# An antibody Fv against a Cupriavidus BON domain-containing protein

An aspartate in a loop between two strands lay at the center of the modelled site on the BON domain-containing protein from Cupriavidus. On one side was an acidic helix, and on the other a strand surface bearing histidine and threonines.

Target sequence: MMQTEIQASTWTSPDEEDELLRERIGTCIAEACGGDMPDGVAVHVVDRQVTITGRVEDSDLSRRIAQAAATPPGILGVTNLLVTRVPSQAQGS

Starting Fv sequence: VH: QVQLQESGPGLVKPSQTLSLTCSFSGFSLDDKDIRVGWIRQPSGKGLEWLAYIRFDDGKRYNPSLKSRLTISKDTSKNQVSLKITSVTAADTAVYFCARLKGPLADYWGQGTLVTVSS VL: DIQMTQSTSSLSASVGDRVTITCRASQRIYNALAWYQQKPGKAVKLLIYYASRLQSGVPSRFSGSGSGTDYTLTISSLQQEDFATYFCQQLYRRPYTFGQGTKLEIK

The predicted pose of the binder on its target:
Amino acid sequence: MMQTEIQASTWTSPDEEDELLRERIGTCIAEACGGDMPDGVAVHVVDRQVTITGRVEDSDLSRRIAQAAATPPGILGVTNLLVTRVPSQAQGS
Amino acid sequence: QVQLQESGPGLVKPSQTLSLTCSFSGFSLDDKDIRVGWIRQPSGKGLEWLAYIRFDDGKRYNPSLKSRLTISKDTSKNQVSLKITSVTAADTAVYFCARLKGPLADYWGQGTLVTVSS
Amino acid sequence: DIQMTQSTSSLSASVGDRVTITCRASQRIYNALAWYQQKPGKAVKLLIYYASRLQSGVPSRFSGSGSGTDYTLTISSLQQEDFATYFCQQLYRRPYTFGQGTKLEIK
Repeated sequence: MMQTEIQASTWTSPDEEDELLRERIGTCIAEACGGDMPDGVAVHVVDRQVTITGRVEDSDLSRRIAQAAATPPGILGVTNLLVTRVPSQAQGS
Repeated sequence: QVQLQESGPGLVKPSQTLSLTCSFSGFSLDDKDIRVGWIRQPSGKGLEWLAYIRFDDGKRYNPSLKSRLTISKDTSKNQVSLKITSVTAADTAVYFCARLKGPLADYWGQGTLVTVSS
Repeated sequence: DIQMTQSTSSLSASVGDRVTITCRASQRIYNALAWYQQKPGKAVKLLIYYASRLQSGVPSRFSGSGSGTDYTLTISSLQQEDFATYFCQQLYRRPYTFGQGTKLEIK
């Protein structure tokens, strides 16, 4: 049976775990958005905490992206910093 | 009110170990989004990110300092400590502790000067 | 490591001036950038995070912009208390490196 410390030294480090998680999140967002990551959207992962930045067309797309970003297991939180071009709510009077 | 304050030895001789303590109030390290970290500024130079510690004792270090750094916490005292081994004149700096949200340092201490001199 | 460059080490300006301070990253950082204000003997203050978001309690005369590798901090109407040194920091990858600073001095 291999030593746990030897196995840990040859397997995924915390920085590599964050990078793999970022890539998985990107895939989830792309799938939720018709197959491609929206232009100008970036995903940042630090210690399993997710921050999403960029600009999207409306708040419905922003919510869809944030929801997709929360899909992979092991995420400790999502902070949505996307700015929207068009508010989702209709003007009523 | 969030506050952080550094304490350190002021003067350390070359080859010795530099020990710093950050005492903080107005927040706790039990929040999984919060970290406490260390940043230093050599005289007349820029800032250098050193290390941080998480609620679960997870630690991250600046790799250029090659295991000379040890960060630790005492959650019951609201303290975080940094040790730097085998110091040289290049370790002379003002040392800051900071509260981090992710990588972002949203509150800083006033800093403490440490001089490495024979 | 990602290098952060503030090409101007000092600027002179007068109260009421519009001031722009620049910061360039050695690679794309996807708006993962913060701006800080440092005054001698005082705690460093966070001003702007993720390139353009204003920290709570920071006056609205401060703003940030940029994308890719090029980022700016703007003070729209300089006040007496704004004379300080300003640093950028990338928040994209460890180690989270800083620019060398731009000192804003009274003309």

Nothing was measured in the laboratory; all structures and effects were computed predictions. Binder residues carry the prefix H: (heavy chain) or L: (light chain), whereas target residues, such as the central Asp47, carry none. Numbering is sequential along each chain and follows no antibody convention. Each variant was compared with the parent sequence, the best design up to that point.

## The light chain at the strands and Leu81

L:Tyr50→Glu replaced a CDR-L2 ring that lay across His44, Thr51, Thr53 and Leu81. The variant scored far below the parent sequence and could not be placed reliably on the target. A charged, flexible side chain was probably a poor substitute for a broad ring covering this largely uncharged patch.

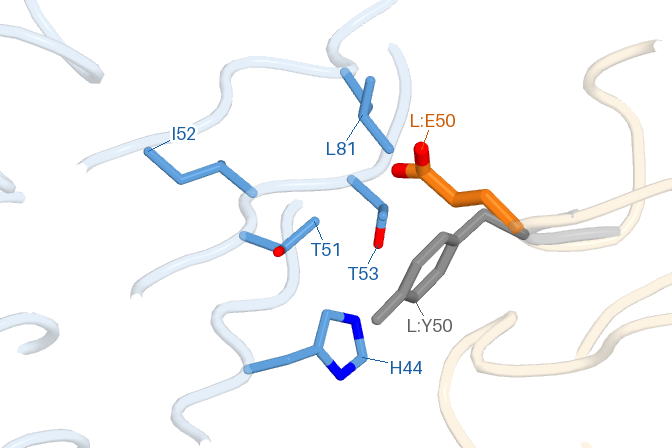
L:Tyr50→Glu overlaid on the parent pose near His44, Thr51, Thr53 and Leu81, with the old side chain gray, the new one orange and target residues blue. In every panel, a dashed line is a polar contact in that particular model; the text counts only contacts that most of the models share.

In the same loop, L:Arg53→Asn shortened a residue that rested against Leu81 and hydrogen-bonded to its backbone. The mutation was computed to be favorable and entered the parent sequence. Asparagine only grazed Leu81, and H:Lys32 lost its contact with Leu76. These losses did not explain the gain.

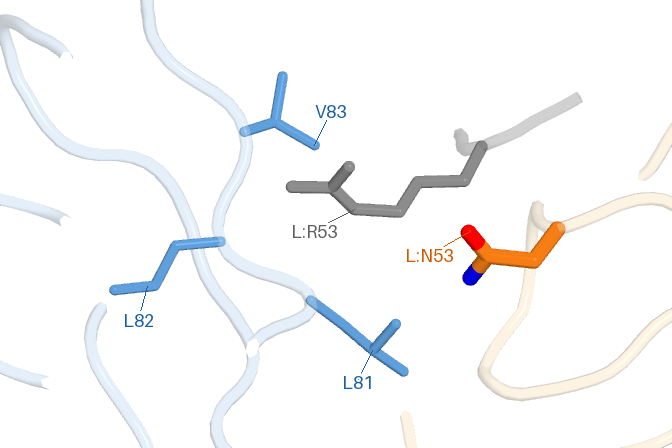
L:Arg53→Asn beside target Leu81, Leu82 and Val83.

## CDR-H1, CDR-L1 and the edge of CDR-H2

H:Arg35→Lys altered a CDR-H1 residue that packed against Asp47 and formed a salt bridge with it. The variant ranked about level with the parent sequence and was not retained. Lysine gave up the packing but kept the salt bridge, while L:Tyr30 lost its contacts with Ala42 and Thr53. Preserving the positive charge may have been enough.

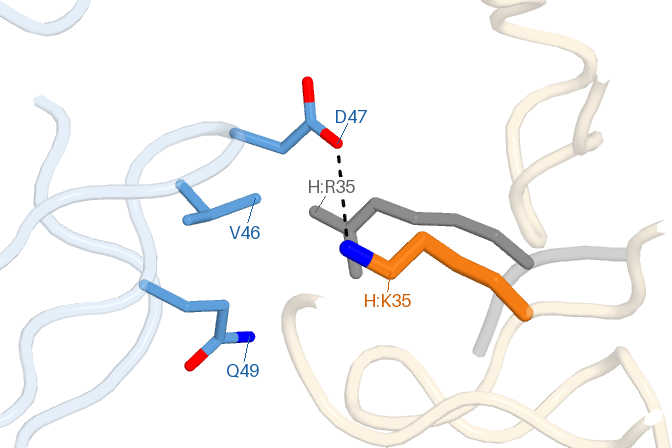
H:Arg35→Lys with target Val46, Asp47 and Gln49.

L:Ala32→Phe enlarged a CDR-L1 residue that just brushed His44. This variant ranked far lower, and its placement on the target was uncertain. The space beside the strand probably admitted a methyl group but not a phenyl ring.

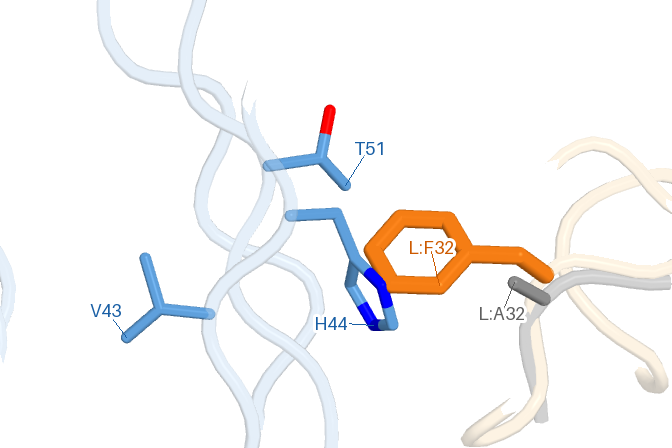
L:Ala32→Phe overlaid on the parent pose near target Val43, His44 and Thr51.

H:Lys59→Leu changed a CDR-H2 residue with no consistent target contact. The effect was computed to be neutral, and the parent sequence stood. L:Asn53 settled against Leu81, but the new leucine made no lasting contact, suggesting that H:59 contributed little to the interface.

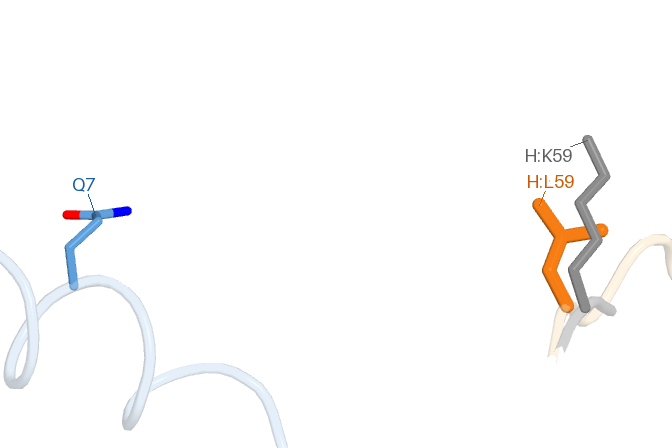
H:Lys59→Leu with target Gln7.

## The light chain at His44 and the acidic helix

L:Tyr50→Asp put a short acid in place of the ring covering His44, Thr51, Thr53 and Leu81. The mutation was computed to be strongly unfavorable. The Fv adopted a different pose, in which the aspartate touched Ala42 and hydrogen-bonded to His44. That bond apparently could not make up for the lost aromatic packing.

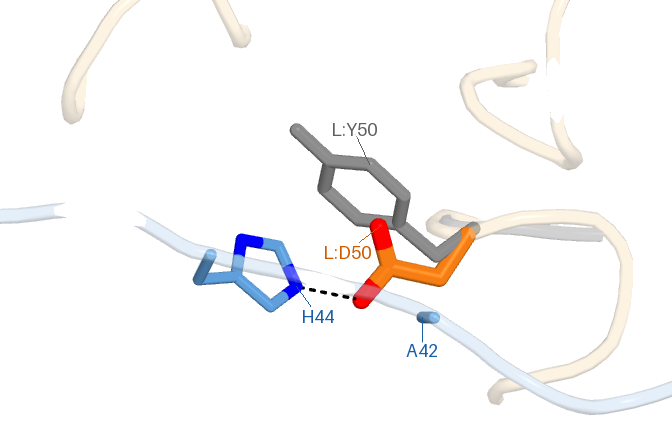
L:Tyr50→Asp near target Ala42 and His44, with the parent binder overlaid on the variant's pose.

L:Arg93→Asp reversed the charge of a CDR-L3 residue that formed a salt bridge with Glu19 while lying near the like-charged Arg22. The variant scored far below the parent sequence, and no dependable pose emerged. Despite Arg22, this helix was mostly acidic, and Asp15, Asp18 and Glu19 probably repelled an added carboxylate.

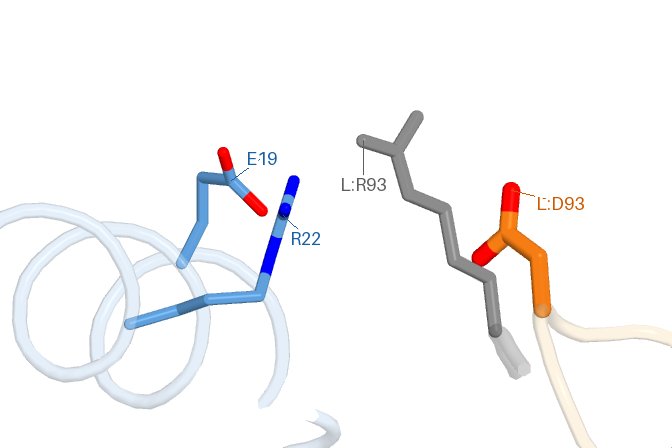
L:Arg93→Asp with target Glu19 and Arg22.

## CDR-H2 and CDR-L3 near the target's N-terminal region

H:Tyr61→Leu removed a CDR-H2 ring that had no steady partner on the target. The ranking hardly moved, and tyrosine was kept. Leucine found no partner either. Elsewhere, the H:Lys32 backbone bond to Gln49 returned, while the H:Arg54 salt bridge and the L:Tyr30 contacts lapsed, apparently with little net effect.

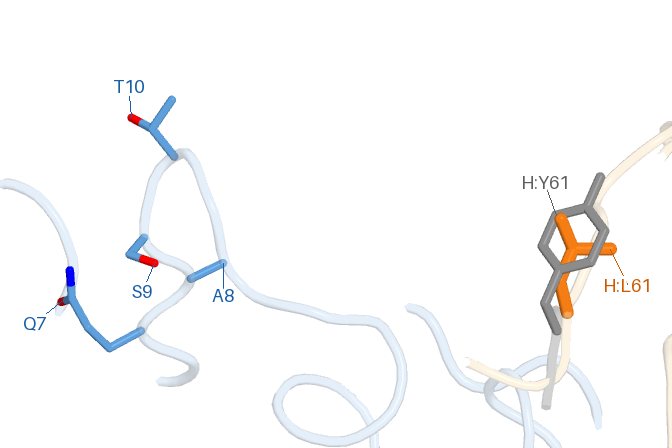
H:Tyr61→Leu with target Gln7, Ala8, Ser9 and Thr10.

L:Arg93→Tyr exchanged the salt-bridge partner of Glu19 for a neutral ring. This variant ranked lower than the parent sequence. Tyrosine scarcely reached Glu19, the pose shifted, and L:Arg94 lost its salt bridges to Asp18 and Asp47, although H:Arg60 gained one to Asp15. Together with the larger penalty for aspartate, this suggested that a positive charge at L:93 helped align CDR-L3 with the helix.

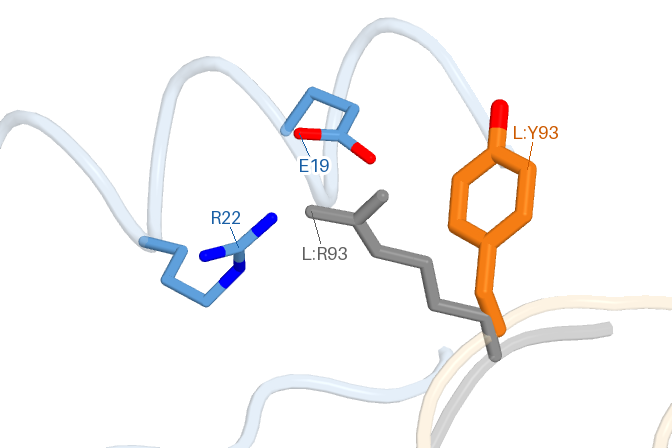
L:Arg93→Tyr with target Glu19 and Arg22.

H:Tyr61→Arg introduced a charge where tyrosine had made no lasting target contact. The variant scored about the same as the parent sequence and was set aside. Arginine also failed to engage the target, consistent with a peripheral position tolerant of varied chemistry.

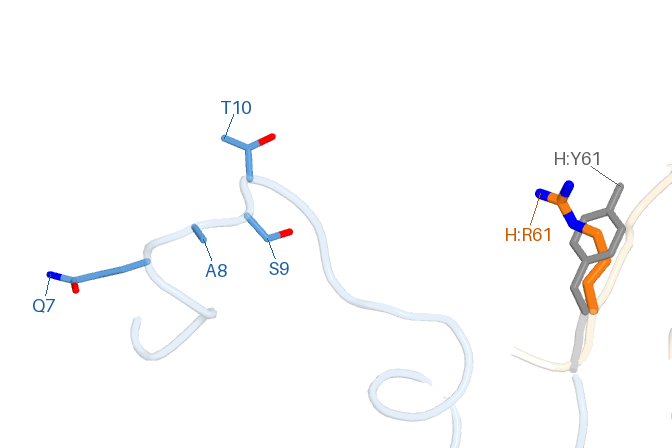
H:Tyr61→Arg with target Gln7, Ala8, Ser9 and Thr10.

## CDR-H2 around Asp47

H:Arg60→His replaced a residue that leaned on Pro14 and formed a salt bridge with Asp47. The mutation was computed to be neutral and was not carried forward. Histidine still met Pro14 and hydrogen-bonded to Asp47, while H:Arg35 gained a hydrogen bond to the Asp47 backbone. A full positive charge seemed unnecessary here.

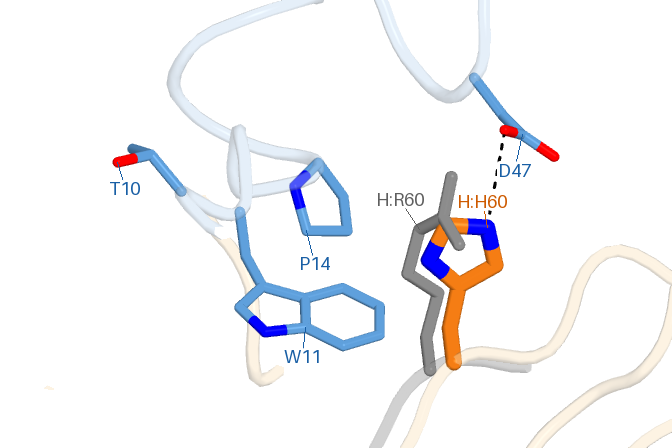
H:Arg60→His with target Thr10, Trp11, Pro14 and Asp47.

H:Tyr52→Arg placed a cation where a phenol had packed against Asp47 and hydrogen-bonded to it. The result ranked far lower, with no well-defined arrangement of the complex. Although arginine can pair with aspartate, Asp47 was already surrounded by binder arginines. Another probably added repulsion while removing a well-fitted ring.

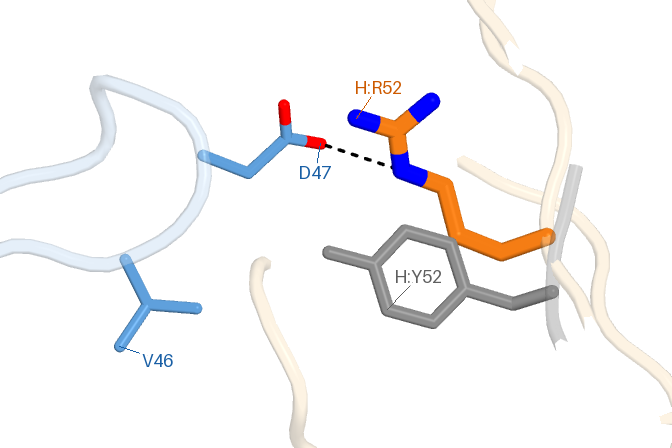
H:Tyr52→Arg with target Val46 and Asp47.

H:Arg60→Ser trimmed the side chain that reached Pro14 and Asp47. The variant scored on a par with the parent sequence, which was left unchanged. Serine held no stable contact, and the pose shifted. Like histidine, it suggested that H:Arg60 was dispensable, perhaps because Asp47 had other partners.

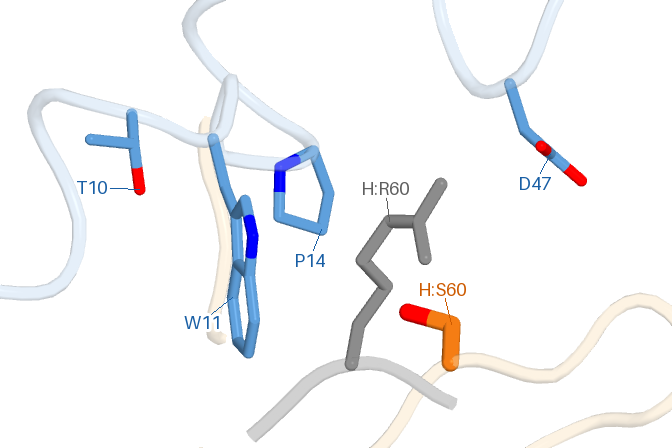
H:Arg60→Ser with target Thr10, Trp11, Pro14 and Asp47.

H:Arg54→Leu removed the charge from another residue that packed against Asp47 and formed a salt bridge with it. This variant scored above the parent sequence and replaced it. Leucine kept the packing, H:Phe55 came to rest on Leu76, and H:Lys32 regained its backbone hydrogen bond to Gln49. Meanwhile, L:Tyr30 released Ala42 and Thr53, and L:Arg94 stopped packing against Asp15. Leucine may have eased the crowding of positive charge around Asp47 while still filling the space.

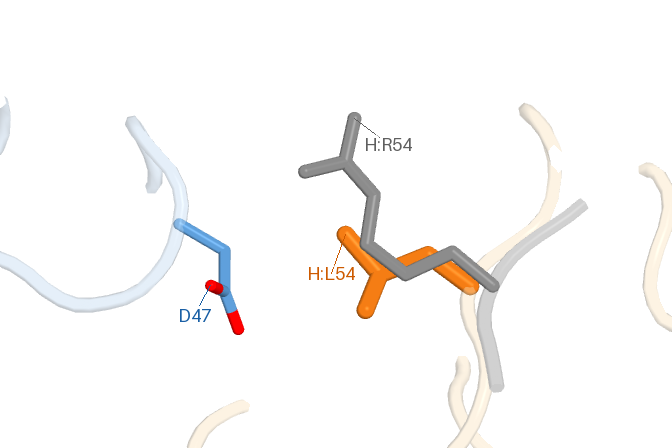
H:Arg54→Leu beside target Asp47.

## CDR-L2 and the base of CDR-L3

L:Tyr50→Gln substituted a neutral amide for the ring spanning His44, Thr51, Thr53 and Leu81. The mutation was computed to be strongly unfavorable, and the Fv had no reliable placement. Because glutamine is uncharged, loss of the ring was the likeliest cause shared with the glutamate and aspartate variants.

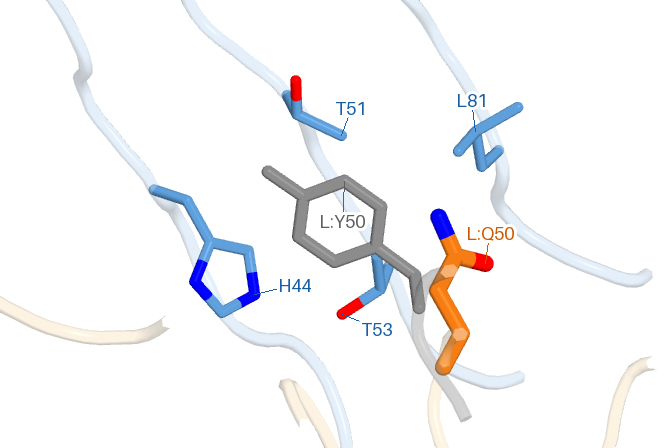
L:Tyr50→Gln with target His44, Thr51, Thr53 and Leu81.

L:Leu91→Val shortened a CDR-L3 residue that made no persistent contact with the target. The variant ranked higher and became the parent sequence. Valine made no such contact either, although H:Asp33 now packed against Gln49. The smaller, β-branched side chain may have adjusted the neighboring loops, but the contacts did not establish a cause.

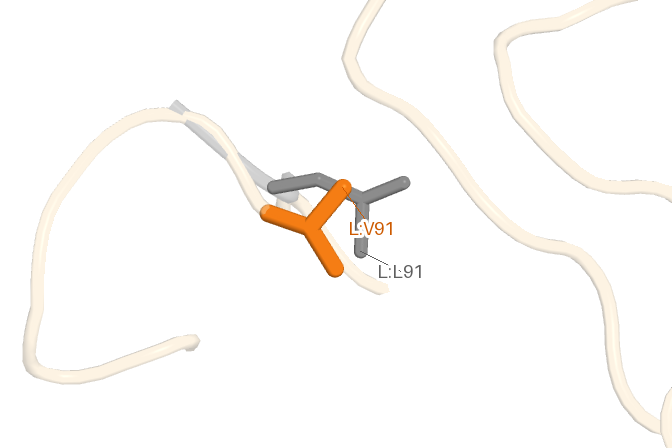
L:Leu91→Val, with no target residue near enough to be drawn.

## The interface as a whole

The best design combined L:Arg53→Asn, H:Arg54→Leu and L:Leu91→Val. It scored far above the starting Fv, and its interface was predicted with confidence.

Final Fv sequence: VH: QVQLQESGPGLVKPSQTLSLTCSFSGFSLDDKDIRVGWIRQPSGKGLEWLAYILFDDGKRYNPSLKSRLTISKDTSKNQVSLKITSVTAADTAVYFCARLKGPLADYWGQGTLVTVSS VL: DIQMTQSTSSLSASVGDRVTITCRASQRIYNALAWYQQKPGKAVKLLIYYASNLQSGVPSRFSGSGSGTDYTLTISSLQQEDFATYFCQQVYRRPYTFGQGTKLEIK

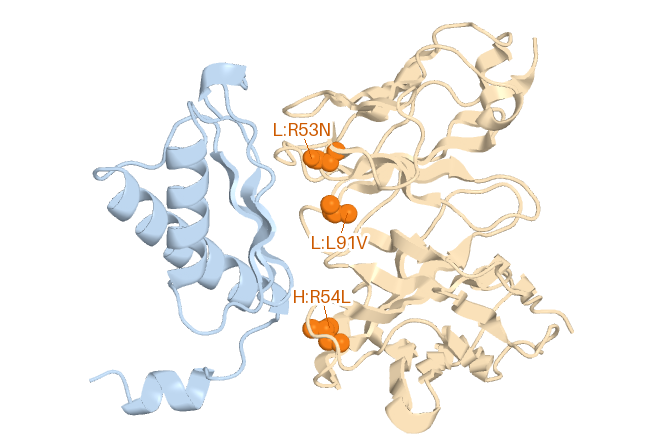
The final complex, with the target pale blue, the binder pale orange and the side chains that differ from the start as orange spheres.

On the strands, the predictions favored tyrosine at L:50 over His44, Thr51, Thr53 and Leu81, with a small residue at L:32. At the acidic helix they favored a positive charge at L:93 facing Glu19. L:Arg94 formed salt bridges with Asp15, Asp18 and Asp47, although it was never varied. Around Asp47, the preferred arrangement was tyrosine at H:52, arginine or lysine at H:35, and uncharged packing by leucine at H:54. Asparagine at L:53 and valine at L:91 were favored for less evident reasons, while H:59, H:60 and H:61 tolerated the mutations tried. The predictions argued against an acid or amide at L:50, bulk at L:32, loss of the cation at L:93, and trading H:Tyr52 for yet another arginine beside Asp47.